Biochemist: The target is a CoA-binding protein from Verrucomicrobiota: MIMMFAMNQVVGIIGASDNPDRYAFLAAESLMCKGFQVLLINPYKKNILGKPCYTSLLEAPLRAETITVYVNSERFKGHLKSIIELKPSRIIFNPGTESPECYSALHESGIQVVEDCTLIMLDSDTFKTY

The starting nanobody, numbered sequentially along its chain like the target, is: QVKLEESGGGSVQAGGSLRLSCAASGHISRLAGMGWFRQVPGKEREGVARINRLLGNTWYADSVRDRFTISQDNAKNTVYLQMNSLKLEDTAIYYCTLIGFRSMADEDQEYVWGQGTQVTVSS

Structure prediction before any mutation:
Amino acid sequence: MIMMFAMNQVVGIIGASDNPDRYAFLAAESLMCKGFQVLLINPYKKNILGKPCYTSLLEAPLRAETITVYVNSERFKGHLKSIIELKPSRIIFNPGTESPECYSALHESGIQVVEDCTLIMLDSDTFKTY
Amino acid sequence: QVKLEESGGGSVQAGGSLRLSCAASGHISRLAGMGWFRQVPGKEREGVARINRLLGNTWYADSVRDRFTISQDNAKNTVYLQMNSLKLEDTAIYYCTLIGFRSMADEDQEYVWGQGTQVTVSS
């Protein structure tokens, strides 16, 4: 498989940020650099990295196949309904974002729950093999 | 338990150069970023430069772009700030920081700060 021609999955970033000190910012940059289409989700922002920022995953013009989470569990709960409606293939809870009270509902909807680090998965080329 | 030791501050005439160093001791996640902030008394602390230690990406405030260079020596857990073409407006306390080493949740991200080092630029 040639990386330049891969139609990479659409990745939704919950907790997208325009602050370069934030991991969500670095993840968005890294995903785009690797050729992924990113959907930036943050209800408090209009634009990040020159791209539109959406209030929820359901408002984005594409369906995310993978969700990566950069908010704490309290804020994650507000996204649970839209994620279950969307039915992505998987959701990745980065270190510190784990929301185990939600995992049963996610599993029942057929969504793979991954506790791992998106940046390390990208750096080691294991992001696609999950 | 992470400690940051800053050095290299001092007084210099406008147009001169200084090199700041910051060494981190203790256990440090490879995911932690490092950077420099500065503060003029009576004003808010502002970001100056940042480096992602894992990927090497850098960021600079517009006011210092092309004059300041951040670099790293990961074997020594040290970052440097080379400050060239210094201006009167660069006078401030410069703080080293370790960024985001505990949690990747945006709301829970923490900074570890150094004690600060004075940089004074005079005409």
């Amino acid at each position: 498989m040639i990386m330049m021609f891969a139609m990479n999955q659409v990745v939704g970033i919950i907790g997208a940020s325009d602050n370069p000190d934030r991991y969500a910012f670095l993840a968005a940059e890294s995903l785009m650099c690797k050729g992924f289409q990113v959907l930036l989700i943050n209800p408090y922002k209009k634009n990040i990295l020159g791209k539109p920022c959406y209030t929820s995953l359901l408002e984005a013009p594409l369906r995310a196949e993978t969700i990566t989470v950069y908010v704490n569990s309290e804020r994650f709960k507000g996204h649970l309904k839209s994620i279950i409606e969307l039915k992505p293939s998987r959701i990745i809870f980065n270190p510190g974002t784990e929301s185990p009270e939600c995992y049963s509902a996610l599993h029942e909807s057929g969504i793979q729950v991954v506790e791992d680090c998106t940046l390390i998965m990208l750096d080691s080329d294991t992001f696609k093999t999950y | 338990q992470v400690k940051l030791e800053e050095s290299g501050g001092g007084s210099v005439q406008a147009g001169g150069s200084l090199r700041l160093s910051c060494a981190a001791s203790g256990h440090i996640s490879r995911l932690a970023g490092m950077g420099w902030f500065r503060q003029v008394p009576g004003k808010e602390r502002e970001g100056v430069a940042r480096i992602n230690r894992l990927l090497g990406n850098t960021w600079y405030a517009d006011s210092v772009r092309d004059r300041f260079t951040i670099s790293q020596d990961n074997a020594k857990n040290t970052v440097y700030l080379q400050m060239n073409s210094l201006k009167l407006e660069d006078t401030a306390i410069y703080y080293c920081t370790l960024i985001g080493f505990r949690s990747m949740a945006d709301e829970d991200q923490e900074y570890v700060w150094g004690q600060g080092t004075q940089v004074t630029v005079s005409s």

Structural biologist: Every structure and binding outcome here is computed rather than measured.

Biochemist: The binder's S103, in CDR3, grazes target Y23, P95 and G96. True or false: S103→N weakens predicted binding.

Structural biologist: True, so the starting design remains the running best. The variant has no reliable pose, which leaves the cause unclear.

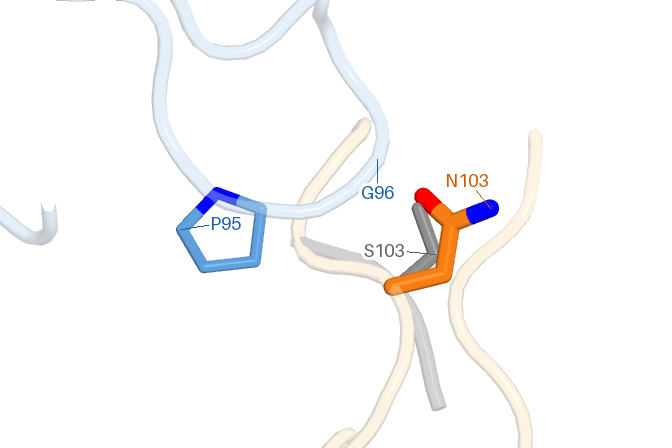
S103→N near target P95 and G96, with the old side chain gray, the new one orange and target residues blue. These views use one predicted model apiece and draw its polar contacts as dashes; some don't hold up in repeat predictions, and the text doesn't count them.

Biochemist: Next door, M104 nestles among target Y23, Y70, N94, P95 and C117, with a backbone hydrogen bond to P95. With M104→N, would the modelled binder hold on more firmly?

Structural biologist: No, far less firmly. The pose is uncertain, but a short, polar side chain probably cannot fill the pocket that methionine occupies.

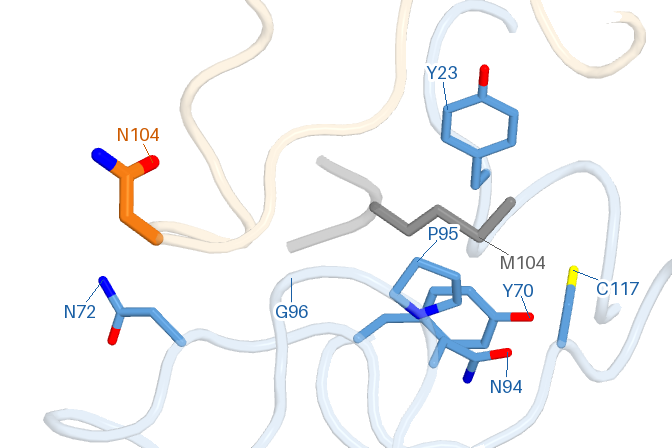
M104→N, laid onto the earlier pose, among target Y23, Y70, N94, P95 and C117.

Biochemist: In CDR1, L31 rests against target C117 and I120, and its backbone hydrogen-bonds to Y23. Give me a call on L31→F: keep, cut or indifferent?

Structural biologist: Cut; predicted binding worsens. The ring may fit poorly there, though without a dependable pose that is a guess.

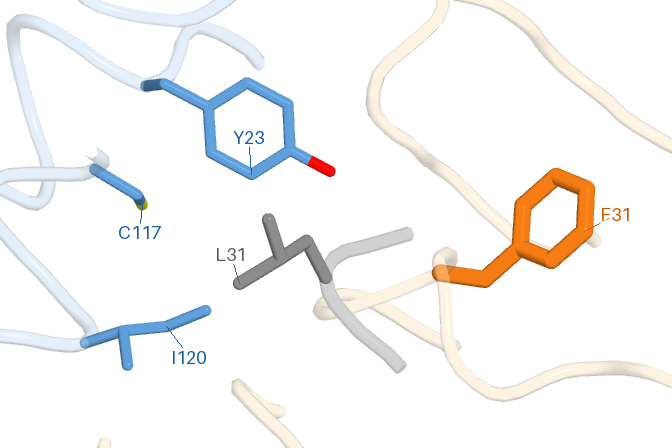
L31→F with target Y23, C117 and I120.

Biochemist: CDR3's D106 lies against target R22, forms a salt bridge with it and pairs backbone to backbone with Y70. Does D106→N hurt predicted binding?

Structural biologist: No, it helps greatly, and this becomes the running best. Asparagine gives up the salt bridge but keeps the other contacts and adds a hydrogen bond to the backbone of target G15. Its amide can donate a hydrogen bond, which charged aspartate cannot, and that likely matters more here. Elsewhere, binder R30 and L54 reach target D123, while binder Q109 leaves Y23.

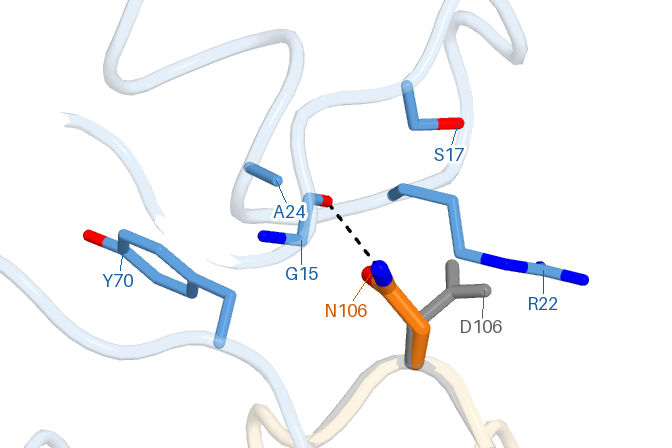
D106→N with target G15, R22 and Y70.

Biochemist: F101, also in CDR3, only brushes target Y23. Gain, loss or no change from F101→V?

Structural biologist: A predicted loss. Valine makes no lasting contact with the target. The larger ring may contribute through that light touch or by supporting the loop's shape.

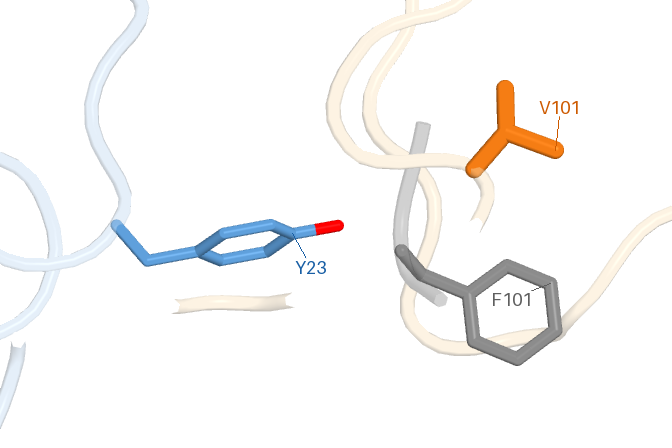
F101→V near target Y23.

Biochemist: Further along CDR3, Y111 lies against target D21 and hydrogen-bonds to it. Does Y111→H reduce predicted binding?

Structural biologist: Yes, it does. Histidine only skims D21 and R22, and although binder Q109 regains Y23, the hydrogen bond is gone. Tyrosine's longer reach probably puts its hydroxyl where the carboxylate can accept it.

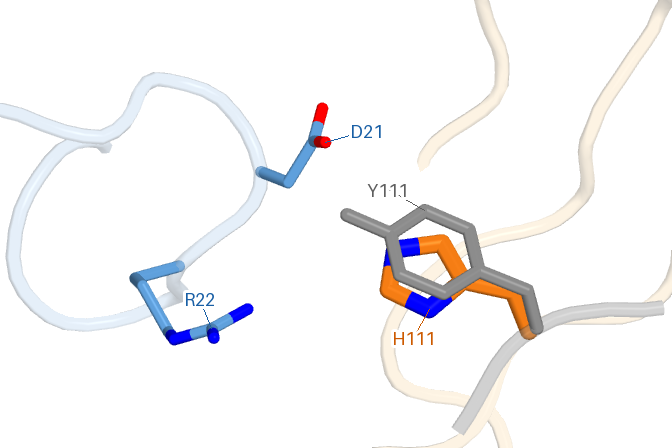
Y111→H with target D21 and R22.

Biochemist: Back in CDR1, G33 hardly meets target Y23. True or false: G33→L makes a weaker binder in the prediction.

Structural biologist: False, it makes a stronger one, and it joins D106→N in the running best. Leucine sits against target D21, Y23 and L26, apparently filling space that glycine leaves empty. Binder W59 also picks up target F25, though R50 loses P20 and G100 loses its backbone hydrogen bond to Y23.

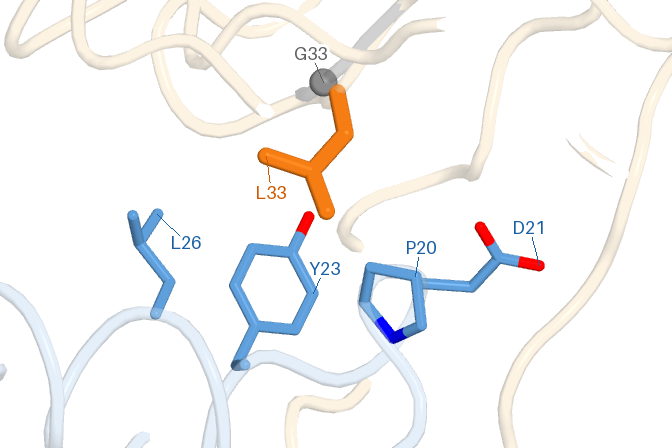
G33→L with target D21, Y23 and L26.

Biochemist: N57, in CDR2, makes glancing contact with the target's S30. With N57→S, would the predicted grip be firmer?

Structural biologist: No, about as firm as before, so the running best keeps asparagine. Serine just grazes target L26. Both small polar residues seem too peripheral to matter much.

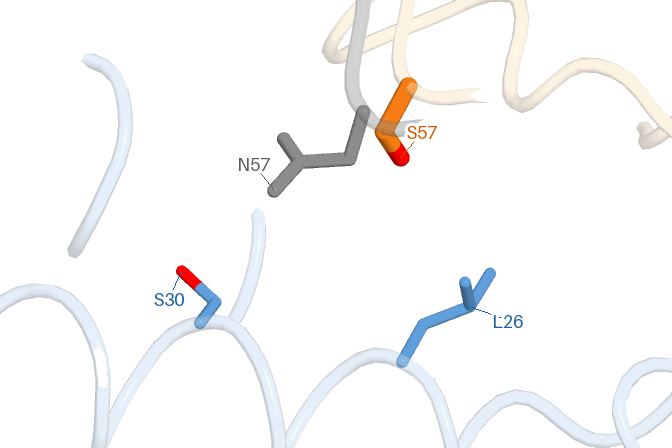
N57→S near target L26 and S30.

Biochemist: Binder N106 hydrogen-bonds to the backbones of target G15 and Y70 and leans on R22. Keep, cut or indifferent on N106→G?

Structural biologist: Cut; expected binding falls. Glycine keeps the backbone pairing with Y70, and its backbone hydrogen-bonds to R22, but the G15 bond and the packing disappear. That suggests asparagine offers more than the removal of a charge.

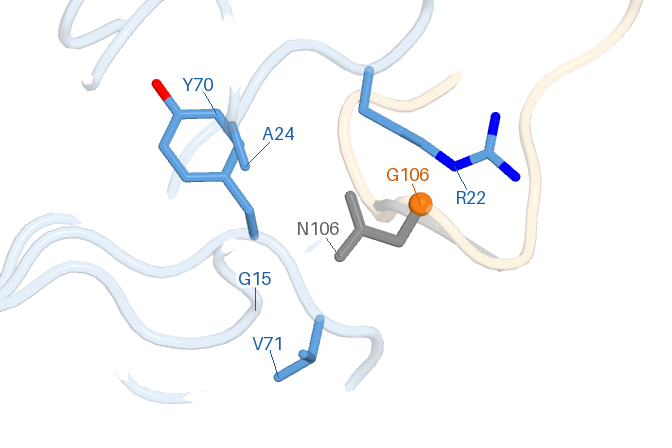
N106→G with target G15, R22 and Y70.

Biochemist: CDR2's N52 sits against target L26. Does N52→F hurt binding in the model?

Structural biologist: No, it helps a great deal, and the mutation enters the running best. The ring spans target Y23, L26 and L119, all in helices. This largely hydrophobic patch likely suits phenylalanine much better than a small amide. The gain comes despite binder L31 parting from target I120, and F101 from P95.

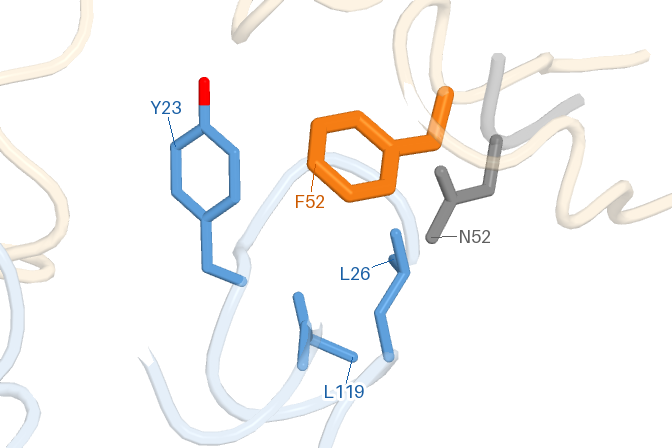
N52→F with target Y23, L26 and L119.

Biochemist: On this background, N106 still engages target G15, R22 and Y70. Gain, loss or no change from the reversal N106→D?

Structural biologist: A loss, as predicted binding goes down. The salt bridge to R22 returns and binder F101 regains P95, but the G15 hydrogen bond vanishes and binder E107 stops packing against target V71 and N72. Again, a neutral donor seems worth more here than the charge pair.

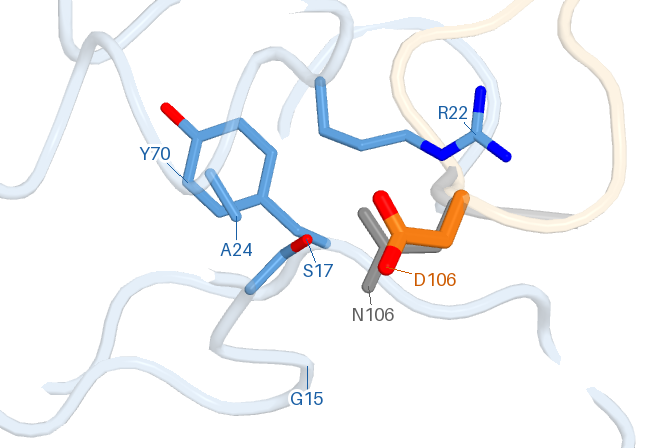
N106→D with target G15, R22 and Y70.

Biochemist: M104 still sits among target Y23, Y70, N94, P95 and C117. Does M104→R reduce computed binding?

Structural biologist: Yes, sharply. Arginine keeps the P95 backbone bond and all those neighbors except C117. Binder R30 and L31 gain contacts, but L33 and F52 come off target Y23, and L55 off L119. I infer that the pocket tolerates a bulky charge poorly. Taken with asparagine, this suggests it needs both length and nonpolar character.

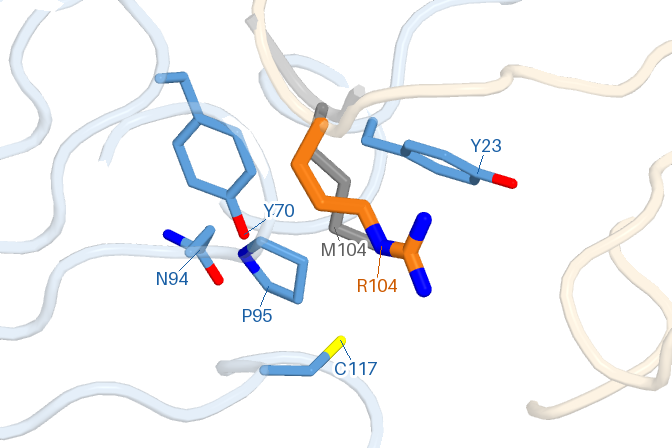
M104→R among target Y23, Y70, N94, P95 and C117.

Biochemist: Binder L33 now contacts target Y23 and L26. True or false: L33→F weakens predicted binding.

Structural biologist: True, so leucine stays. Phenylalanine keeps both contacts and adds D21, while binder L31 and L54 gain some packing. However, binder W59 loses target P20 and F25, and L55 loses L119. The ring may overfill a gap that glycine underfills, shifting CDR2.

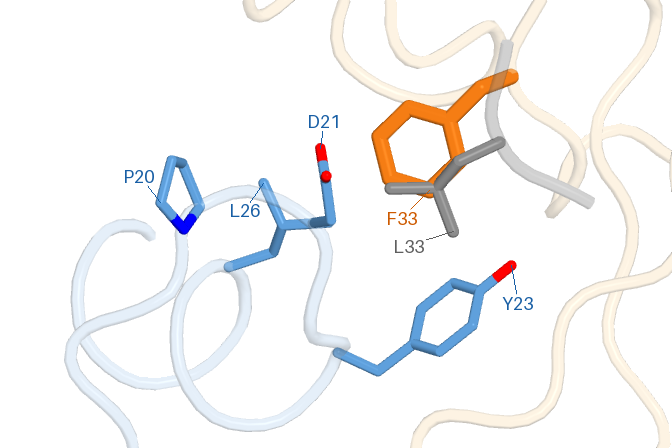
L33→F with target P20, D21, Y23 and L26.

Biochemist: Binder F52 covers target Y23, L26 and L119. With F52→I, would the modelled binder hold on more firmly?

Structural biologist: No, much less firmly. Isoleucine reaches only Y23, and new contacts from binder L31 and L55 to target I120 do not compensate. Being hydrophobic seems insufficient; the patch probably needs the ring's breadth and reach.

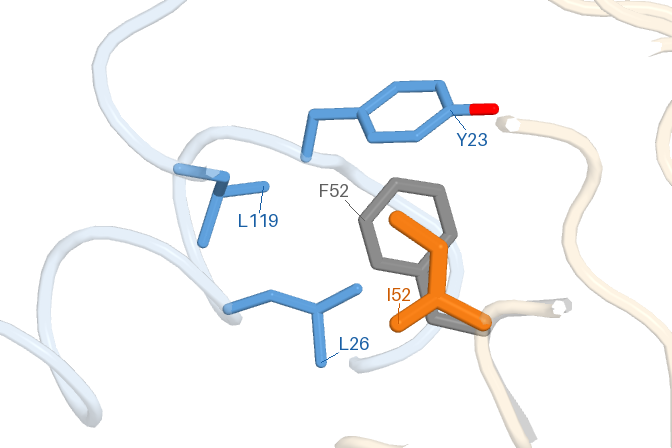
F52→I with target Y23, L26 and L119.

Biochemist: In the running best, binder L31 retains just its backbone hydrogen bond to target Y23. What is your call on L31→F here?

Structural biologist: Cut; predicted binding worsens greatly. F31 finds no stable contact, and binder L33 loses target Y23 and L26, although binder A32 now meets Y23 and N106 packs against Y70. The ring probably displaces CDR1, which could also explain its earlier result.

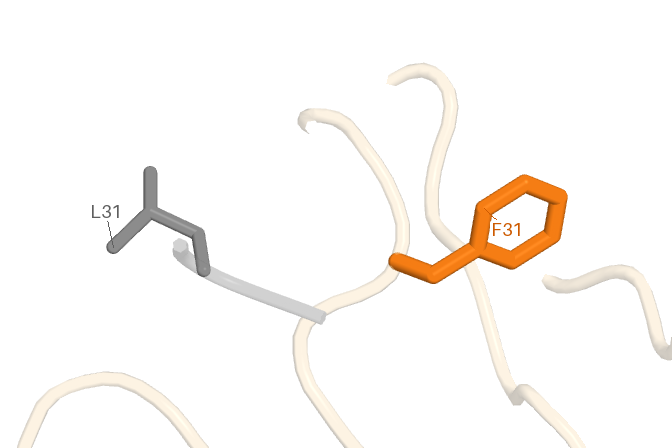
L31→F, with the old binder laid onto the new pose and no target residue close enough to draw.

Biochemist: Which design is best overall?

Structural biologist: The one carrying G33→L, N52→F and D106→N. It has a confidently modelled interface and is predicted to bind far better than the start: QVKLEESGGGSVQAGGSLRLSCAASGHISRLALMGWFRQVPGKEREGVARIFRLLGNTWYADSVRDRFTISQDNAKNTVYLQMNSLKLEDTAIYYCTLIGFRSMANEDQEYVWGQGTQVTVSS

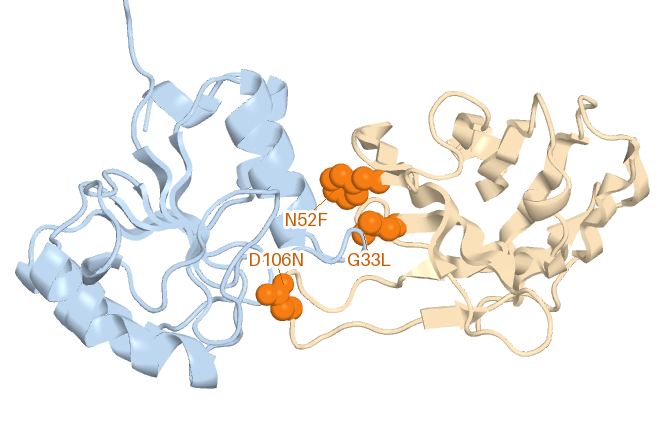
The final complex, target pale blue and binder pale orange, with the side chains changed by G33→L, N52→F and D106→N as orange spheres.

Biochemist: So what does this target want from a binder?

Structural biologist: The predictions favor closely fitted nonpolar side chains around target Y23: a medium-sized leucine at binder 33, an aromatic ring at 52 reaching L26 and L119, and methionine at 104 in the pocket by Y70 and P95. They also favor retaining L31 and F101.

For polar contacts, they favor a neutral amide at 106 for the target's G15 backbone, and tyrosine at 111 for D21. Binder R50 and E107 form salt bridges with target D21 and R75, though neither position is varied here.

They disfavor polar or charged residues at 104, phenylalanine at 31 or 33, smaller replacements at 52, 101 or 111, asparagine at 103, and glycine or aspartate at 106, even though aspartate offers a salt bridge.